Biochemist: The target is a TPM domain-containing protein from Hymenobacter lapidarius, possibly just one domain of it. Where does our 80-residue minibinder sit?

Target: MMGLARRSGGDPLQHDPRILATLMQSLEASLQDVKRVLVYVCDQSDGKQEYRHKLFGLWFQRHNAGRFVRHVVAAANGLYASVIYSKNNPFTSELEDSLPELTNKINQ

Starting binder: MVLFFVIDFEKKTVDVFYIFFDGDGDIYIFFFEVTKEKIKLKKIKSLSKNKKDEKKIEKLALKNIREYARYLIDEISKKQ

Predicted structure:
Amino acid sequence: MMGLARRSGGDPLQHDPRILATLMQSLEASLQDVKRVLVYVCDQSDGKQEYRHKLFGLWFQRHNAGRFVRHVVAAANGLYASVIYSKNNPFTSELEDSLPELTNKINQ
Amino acid sequence: MVLFFVIDFEKKTVDVFYIFFDGDGDIYIFFFEVTKEKIKLKKIKSLSKNKKDEKKIEKLALKNIREYARYLIDEISKKQ
């Protein structure tokens, strides 16, 4: 049931918090393994990619503040992407060495 | 659309959450497991009253995921 104070903003994620909560629960469960890395990509298919990128970034950081590192790896050409991983990830050096190449490939 | 890739460097796998937004406000979340050999659909979650579109959207999701998932698997396989 939607709250009476909520407006439809044309984005289903804002309008239906149950789906957002389910998605975030799944992602948080996956990231409990500190050896994993999350890459998320918001493409330009409906013109809301920047908004979604900011929304997911804020939501994720609020639920995981202090435990994770976030790198924005694309913010141009209609594509927004970020990489998130635990501060305790044992593959941090390999990942950080790979970030420039990954960034270049995502932005092609 | 929005794609989430969960990369496991040790197992060399990628779990993909494909989120499709249709024009009617419905949302579909497809969960795929990707390895060097295959892409496997693990689960579908949706807030849709019309299930018939799920198969059409699944086919589109597989088409779109193949290029991204192949690239990521190839890249993490190089970093051994």

Structural biologist: Its first strand pairs with the target strand running from V37 to C42. Its sheet covers the target helix bearing L23 and S26, while its helix lies near target E101 and K105. All structures and outcomes here are computed rather than measured, with binding judged from predicted interfaces.

Biochemist: The first mutation is K79Y, in the binder's helix. What happens?

Structural biologist: The calculation favors it, making it the running best. The lysine only grazes target S98, whereas tyrosine hydrogen-bonds to it and rests against target E94. The ring probably supplies contact that the flexible lysine lacks.

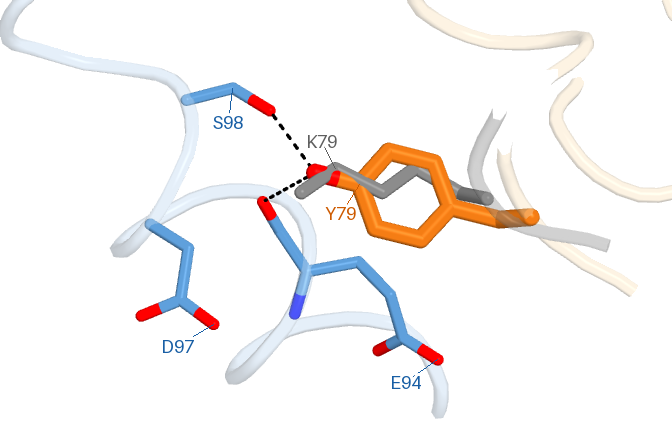
K79Y near target E94, D97 and S98, with the old binder overlaid on the new pose, the old side chain gray, the new orange and target residues blue. Only one of the repeated predictions is pictured each time, with dashes for its possible hydrogen bonds; the text counts only contacts that most of the models share.

Biochemist: What about V2E, in the first strand?

Structural biologist: It is strongly disfavored. Valine nestles against target C42, R52 and F56. Glutamate gains a salt bridge to R52, but gives up that packing and sits near the like-charged target D43. Binder M1 also loses its backbone pairing with D43. This spot seems to suit a nonpolar side chain.

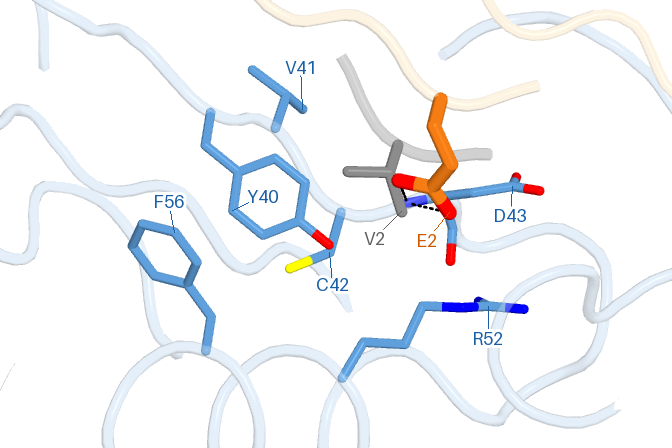
V2E beside target C42, D43, R52 and F56.

Biochemist: And K45E/L72W, in the fourth strand and the helix?

Structural biologist: The calculation is indifferent, so neither is kept. Position 45 goes from brushing target T22 to no stable contact. Tryptophan packs against target V39 and L102, where leucine hardly reaches L102, but binder E67 loses a salt bridge to target K105. Gains and losses may cancel.

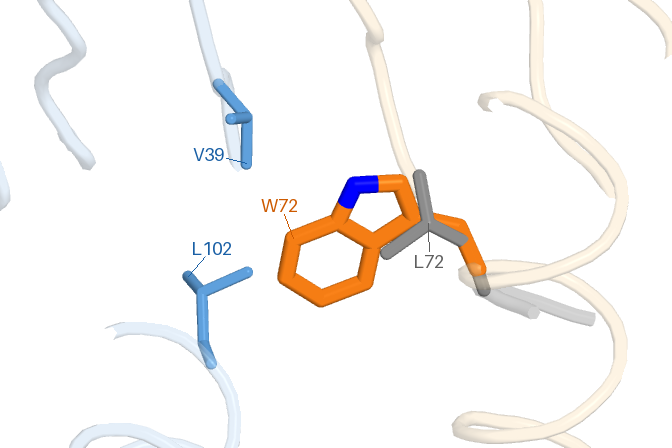
L72W with target V39 and L102.

Biochemist: How does I19V/F21Q/E75D fare?

Structural biologist: That step is disfavored. In the second strand, valine still meets target L23, but glutamine loses the phenylalanine's contacts with target L13 and R52. In the helix, aspartate remains near the like-charged target E101. Losing the ring is a plausible cause, though it isn't isolated.

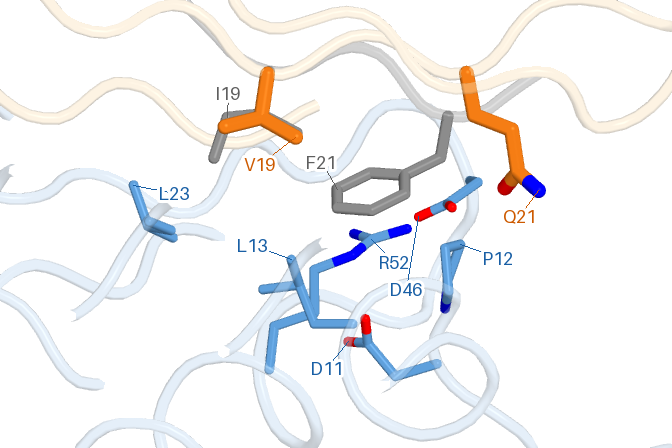
F21Q and I19V around target L13, L23 and R52.

Biochemist: What comes of D8M/Y79F?

Structural biologist: The calculation strongly disfavors it, and the binder's placement becomes too uncertain to describe. Methionine cannot form the first-strand aspartate's salt bridge with target R36, and phenylalanine lacks the hydroxyl that bonds to target S98. Either loss could matter.

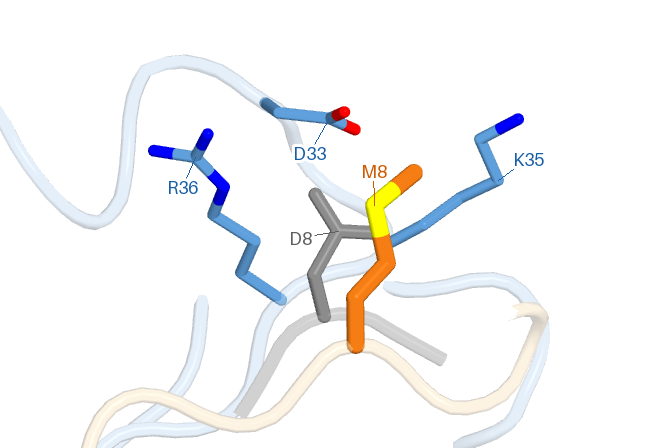
D8M near target D33, K35 and R36.

Biochemist: Next is L3T/Y71M, in the first strand and the helix.

Structural biologist: This pair is strongly favored and becomes the running best. Threonine keeps leucine's backbone pairing with target V41. Methionine lies against target K105 and I106, where tyrosine meets L102 and K105, and binder F5 regains contact with V41 while leaving target V39. Threonine suits strands and methionine adapts to nonpolar surfaces, but the credit cannot be divided.

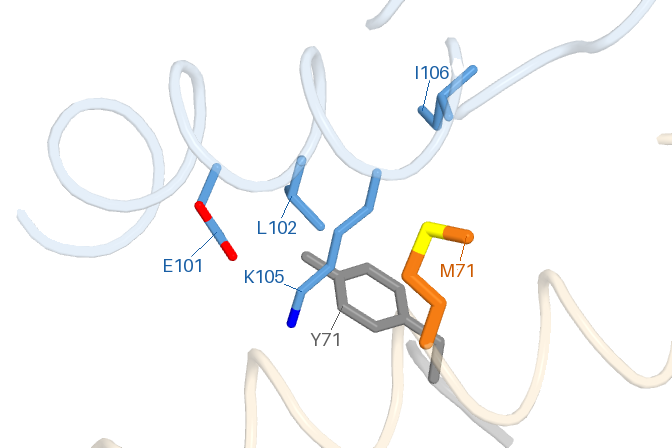
Y71M among target E101, L102, K105 and I106.

Biochemist: What does F5I do in the first strand?

Structural biologist: It is heavily disfavored by the calculation. The backbone still pairs with target V39, but isoleucine loses the ring's packing against target V41. Being hydrophobic is apparently insufficient here; reach and shape probably count too.

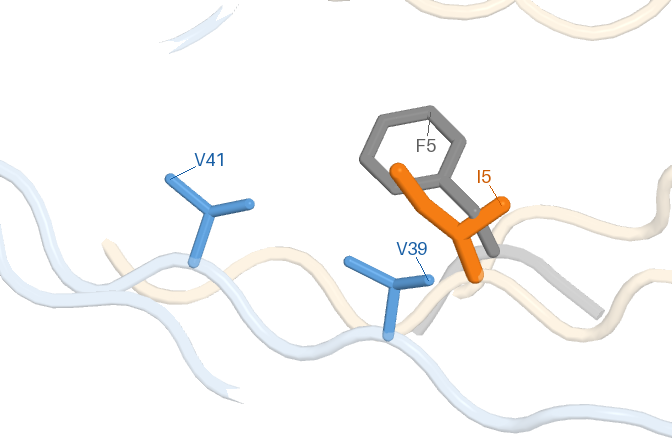
F5I opposite target V39 and V41.

Biochemist: And E10L/I19Y?

Structural biologist: The pair is disfavored. In the loop, leucine keeps contact with target F91 but forfeits the salt bridge to target K35. Tyrosine still touches target L23 and adds a hydrogen bond to target S26, while binder F17 loses its contact there. The larger ring may crowd its neighbor.

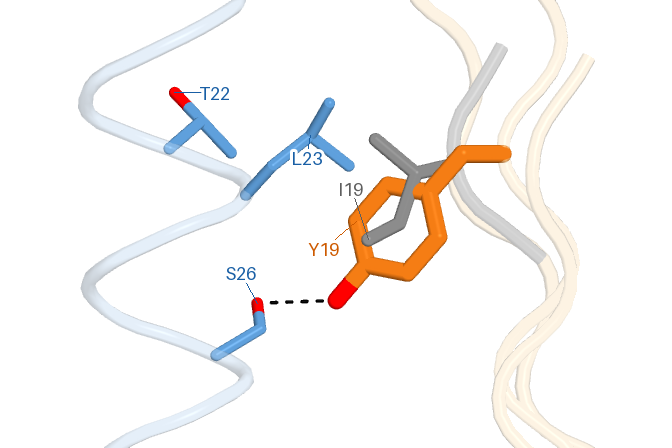
I19Y beside target T22, L23 and S26.

Biochemist: Where does F5L/D8E/F17H land?

Structural biologist: The calculation disfavors it. Leucine packs against target V39 instead of V41. Glutamate forms a salt bridge with target K35, which aspartate only skims, but approaches the acidic target D33. In the second strand, histidine swaps packing on target S26 for a hydrogen bond. The missing V41 contact echoes F5I and may contribute.

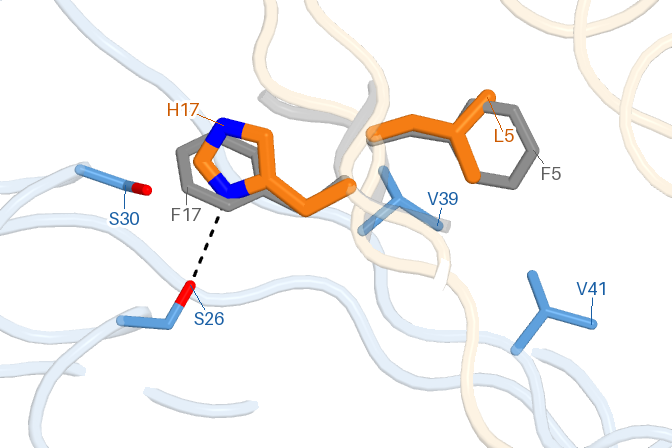
F5L and F17H with target S26, S30, V39 and V41.

Biochemist: How about F21E/I27Y, on adjacent strands?

Structural biologist: That combination is disfavored. Phenylalanine contacts target I19 and R52, whereas glutamate merely brushes target G10 and P12. Tyrosine trades isoleucine's contact with target R18 for P12 and D16, keeping target I19. That may not compensate for the ring lost at position 21.

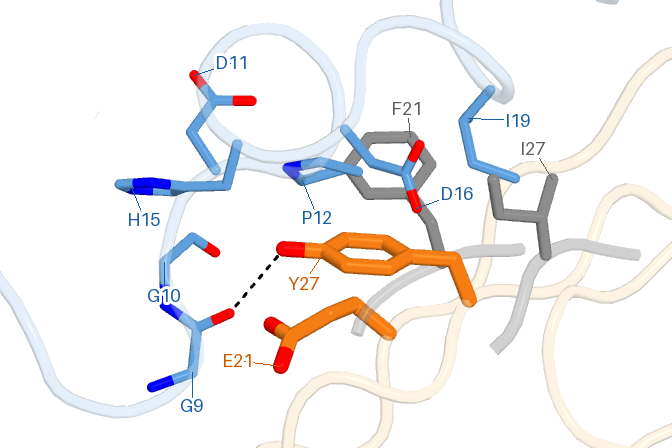
I27Y and F21E near target G10, P12, D16 and I19.

Biochemist: And I19D/F21Y?

Structural biologist: Disfavored by the calculation. Neither new side chain holds a lasting contact, so packing against target L23, I19 and R52 disappears from these positions. Aspartate is a poor chemical partner for leucine, and even an aromatic replacement at 21 fails to preserve contact in this pairing.

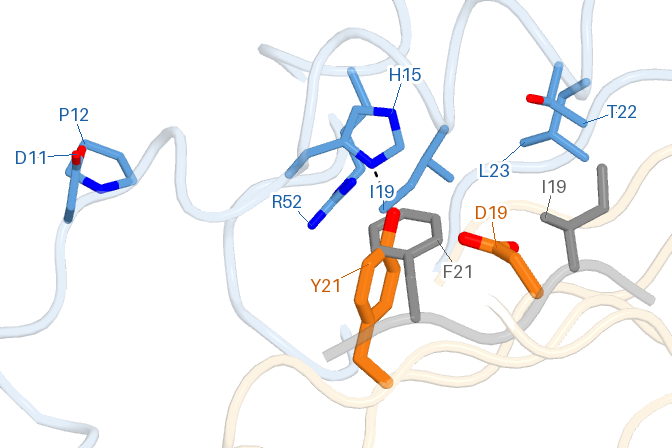
F21Y and I19D around target I19, L23 and R52.

Biochemist: What happens with F5Y?

Structural biologist: The calculation disfavors it. Tyrosine keeps both the backbone pairing with target V39 and the packing against target V41, so its own contacts don't explain the result. Elsewhere the fit changes, with binder V2 leaving target L23 and binder F4 leaving target S26.

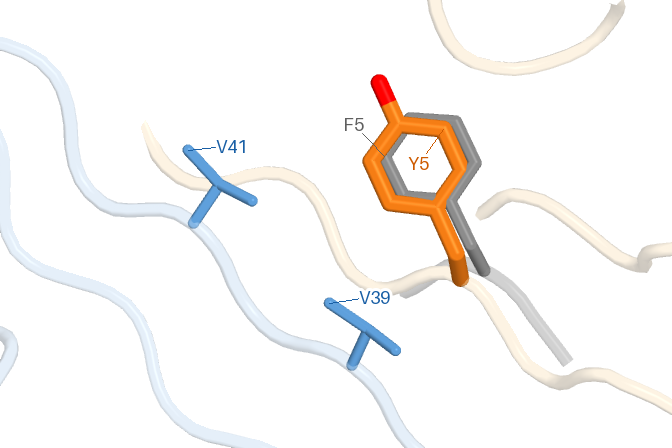
F5Y next to target V39 and V41.

Biochemist: Then V6A/E75Q?

Structural biologist: This step is disfavored. In the first strand, alanine retains target S30 but loses valine's contact with target R36. Glutamine shifts the hydrogen bond from target S98 to E101 and leaves target L102. Reduced packing at either position could be responsible.

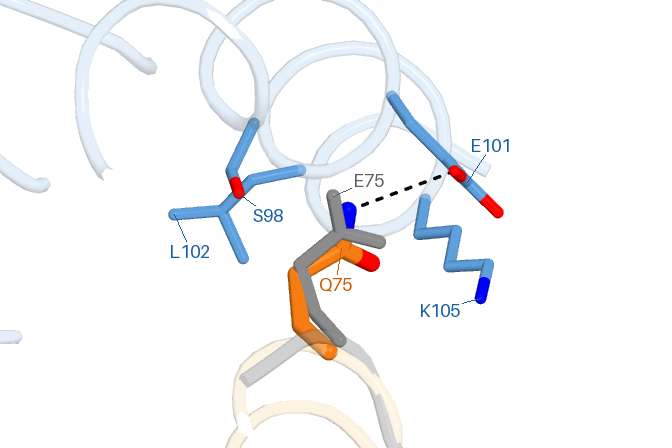
E75Q among target S98, E101, L102 and K105.

Biochemist: What is the verdict on F17N?

Structural biologist: It is neither favored nor disfavored, and the running best stays. The ring's packing against target S26 gives way to hydrogen bonds with target S26 and S30. These serines seem to accept a polar partner about as readily as an aromatic one.

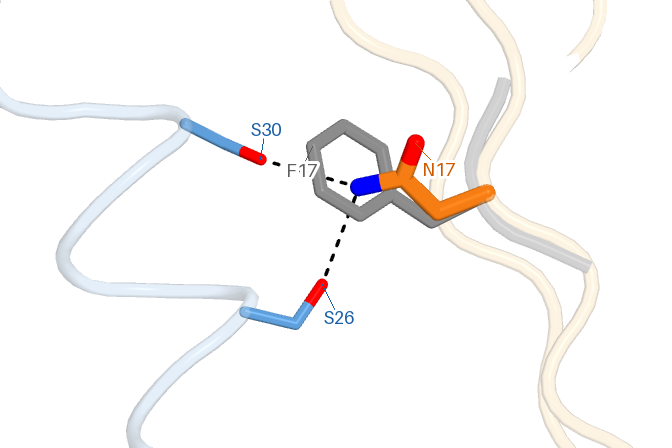
F17N facing target S26 and S30.

Biochemist: And E10I/I19M/Y79F?

Structural biologist: The calculation disfavors it by a wide margin. Isoleucine touches target K35 and F91 but cannot make the salt bridge. Methionine keeps target L23 and adds L13. Phenylalanine lies against target E94, L95 and S98, without tyrosine's hydrogen bonds to S98 and the E94 backbone. Added nonpolar contact apparently doesn't replace the polar links.

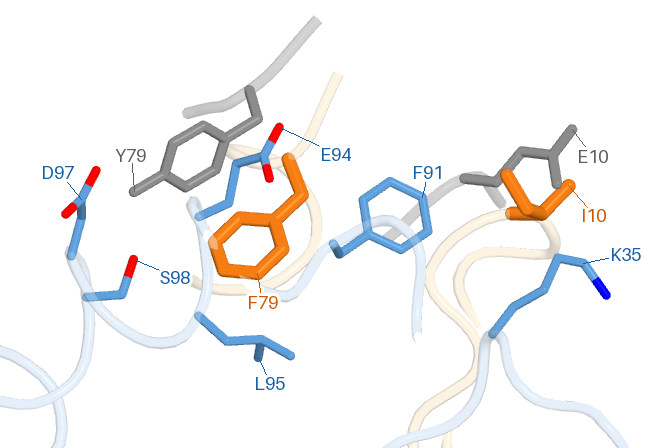
Y79F and E10I with target K35, F91, E94, L95 and S98.

Biochemist: What about F4R/E10Y/I27M?

Structural biologist: It is strongly disfavored, and no reliable pose emerges. Binder F4 normally fits among target S26, L27, L38, Y40 and F56, a largely hydrophobic pocket where arginine's charge would probably be costly. However, the step also removes the salt bridge to target K35 and replaces the isoleucine against target R18 and I19, so blame stays uncertain.

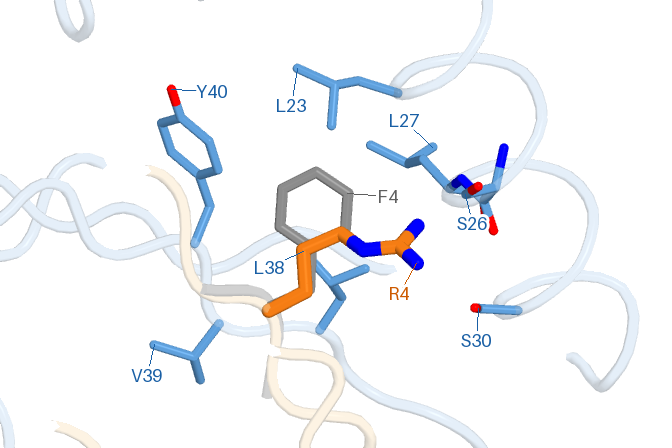
F4R amid target L23, S26, L27, L38 and Y40.

Biochemist: How does F5Y/E75T/Q80M come out?

Structural biologist: The calculation favors it, giving a new running best with a shifted pose. Tyrosine packs against target V39 as well as V41. Threonine gives up the hydrogen bond to target S98 and contacts target E101 and L102. At the binder's end, methionine reaches target F91, E94 and L95, where glutamine has no settled partner. Since F5Y alone is disfavored, the gain probably comes from the other mutations or the combination.

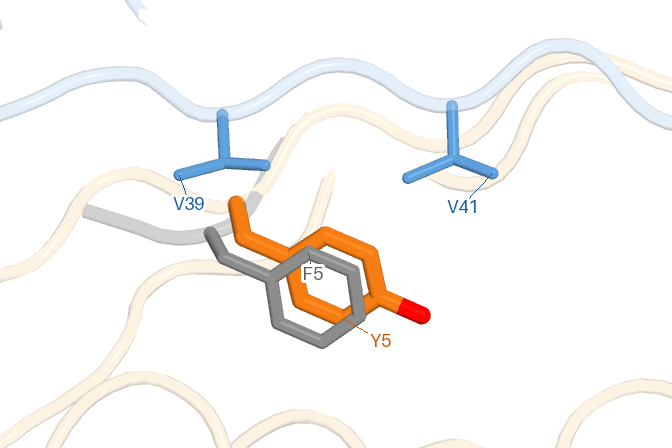
F5Y alongside target V39 and V41.

Biochemist: And E10A/F17Y/Y79G?

Structural biologist: Disfavored by the calculation. Alanine loses the salt bridge to target K35. Tyrosine 17 keeps target L23 and S26, adding L27 and a hydrogen bond to S30. Glycine abandons nearly all the packing along target E94, D97, S98 and E101, plus the hydrogen bond to E101. The truncations plausibly outweigh the additions.

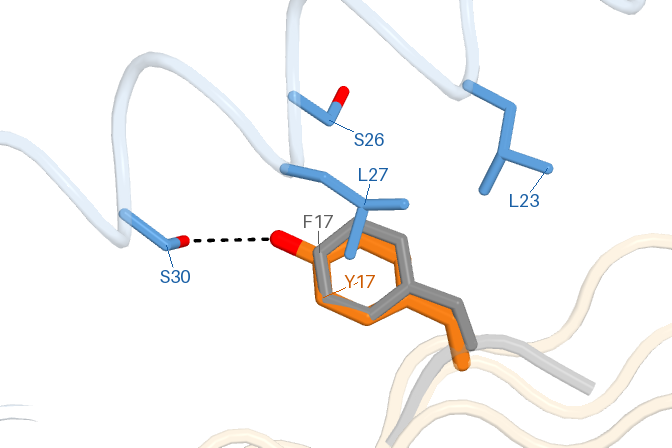
F17Y against target L23, S26, L27 and S30.

Biochemist: What does K11R do, in the loop?

Structural biologist: The calculation sees essentially no change, so it isn't kept. Either side chain places a positive charge near target R36, presumably leaving any repulsion intact.

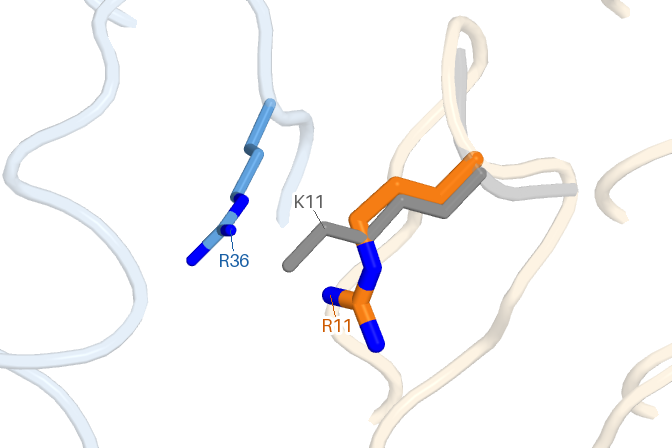
K11R near target R36.

Biochemist: Which design is best overall?

Structural biologist: The one carrying L3T/F5Y/Y71M/E75T/K79Y/Q80M. It is strongly favored over the start, and its predicted interface is confident.

Final binder: MVTFYVIDFEKKTVDVFYIFFDGDGDIYIFFFEVTKEKIKLKKIKSLSKNKKDEKKIEKLALKNIREYARMLIDTISKYM

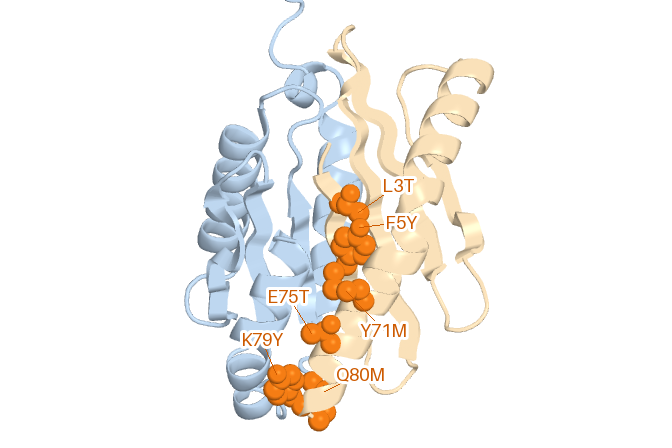
The final complex, with the target pale blue, the binder pale orange and side chains that differ from the start as orange spheres.

Biochemist: So what does this target want from a binder?

Structural biologist: The predictions favor a paired strand with packing on both sides. Binder positions 1, 3, 5 and 7 form backbone hydrogen bonds with target D43, V41, V39 and V37. Valine at 2 and phenylalanine at 4 cover the hydrophobic patch around target F56. Position 5 appears to need an aromatic ring reaching target V41, with tyrosine favored only alongside other mutations.

Along the binder's helix, the clearest single gain is tyrosine at 79, offering both packing and a hydrogen bond. Methionines at 71 and 80 and threonine at 75 belong to favored combinations. Elsewhere, the predictions favor keeping acids at 8 and 10 opposite target R36 and K35, isoleucine at 19 and phenylalanine at 21, though that evidence comes from combined mutations. Position 17 tolerates asparagine.

They argue against glutamate at 2 and isoleucine at 5 and, less directly, against charge at 4, 19 or 21, or removing the hydroxyl at 79. A new salt bridge or hydrogen bond need not improve predicted binding when existing packing is lost.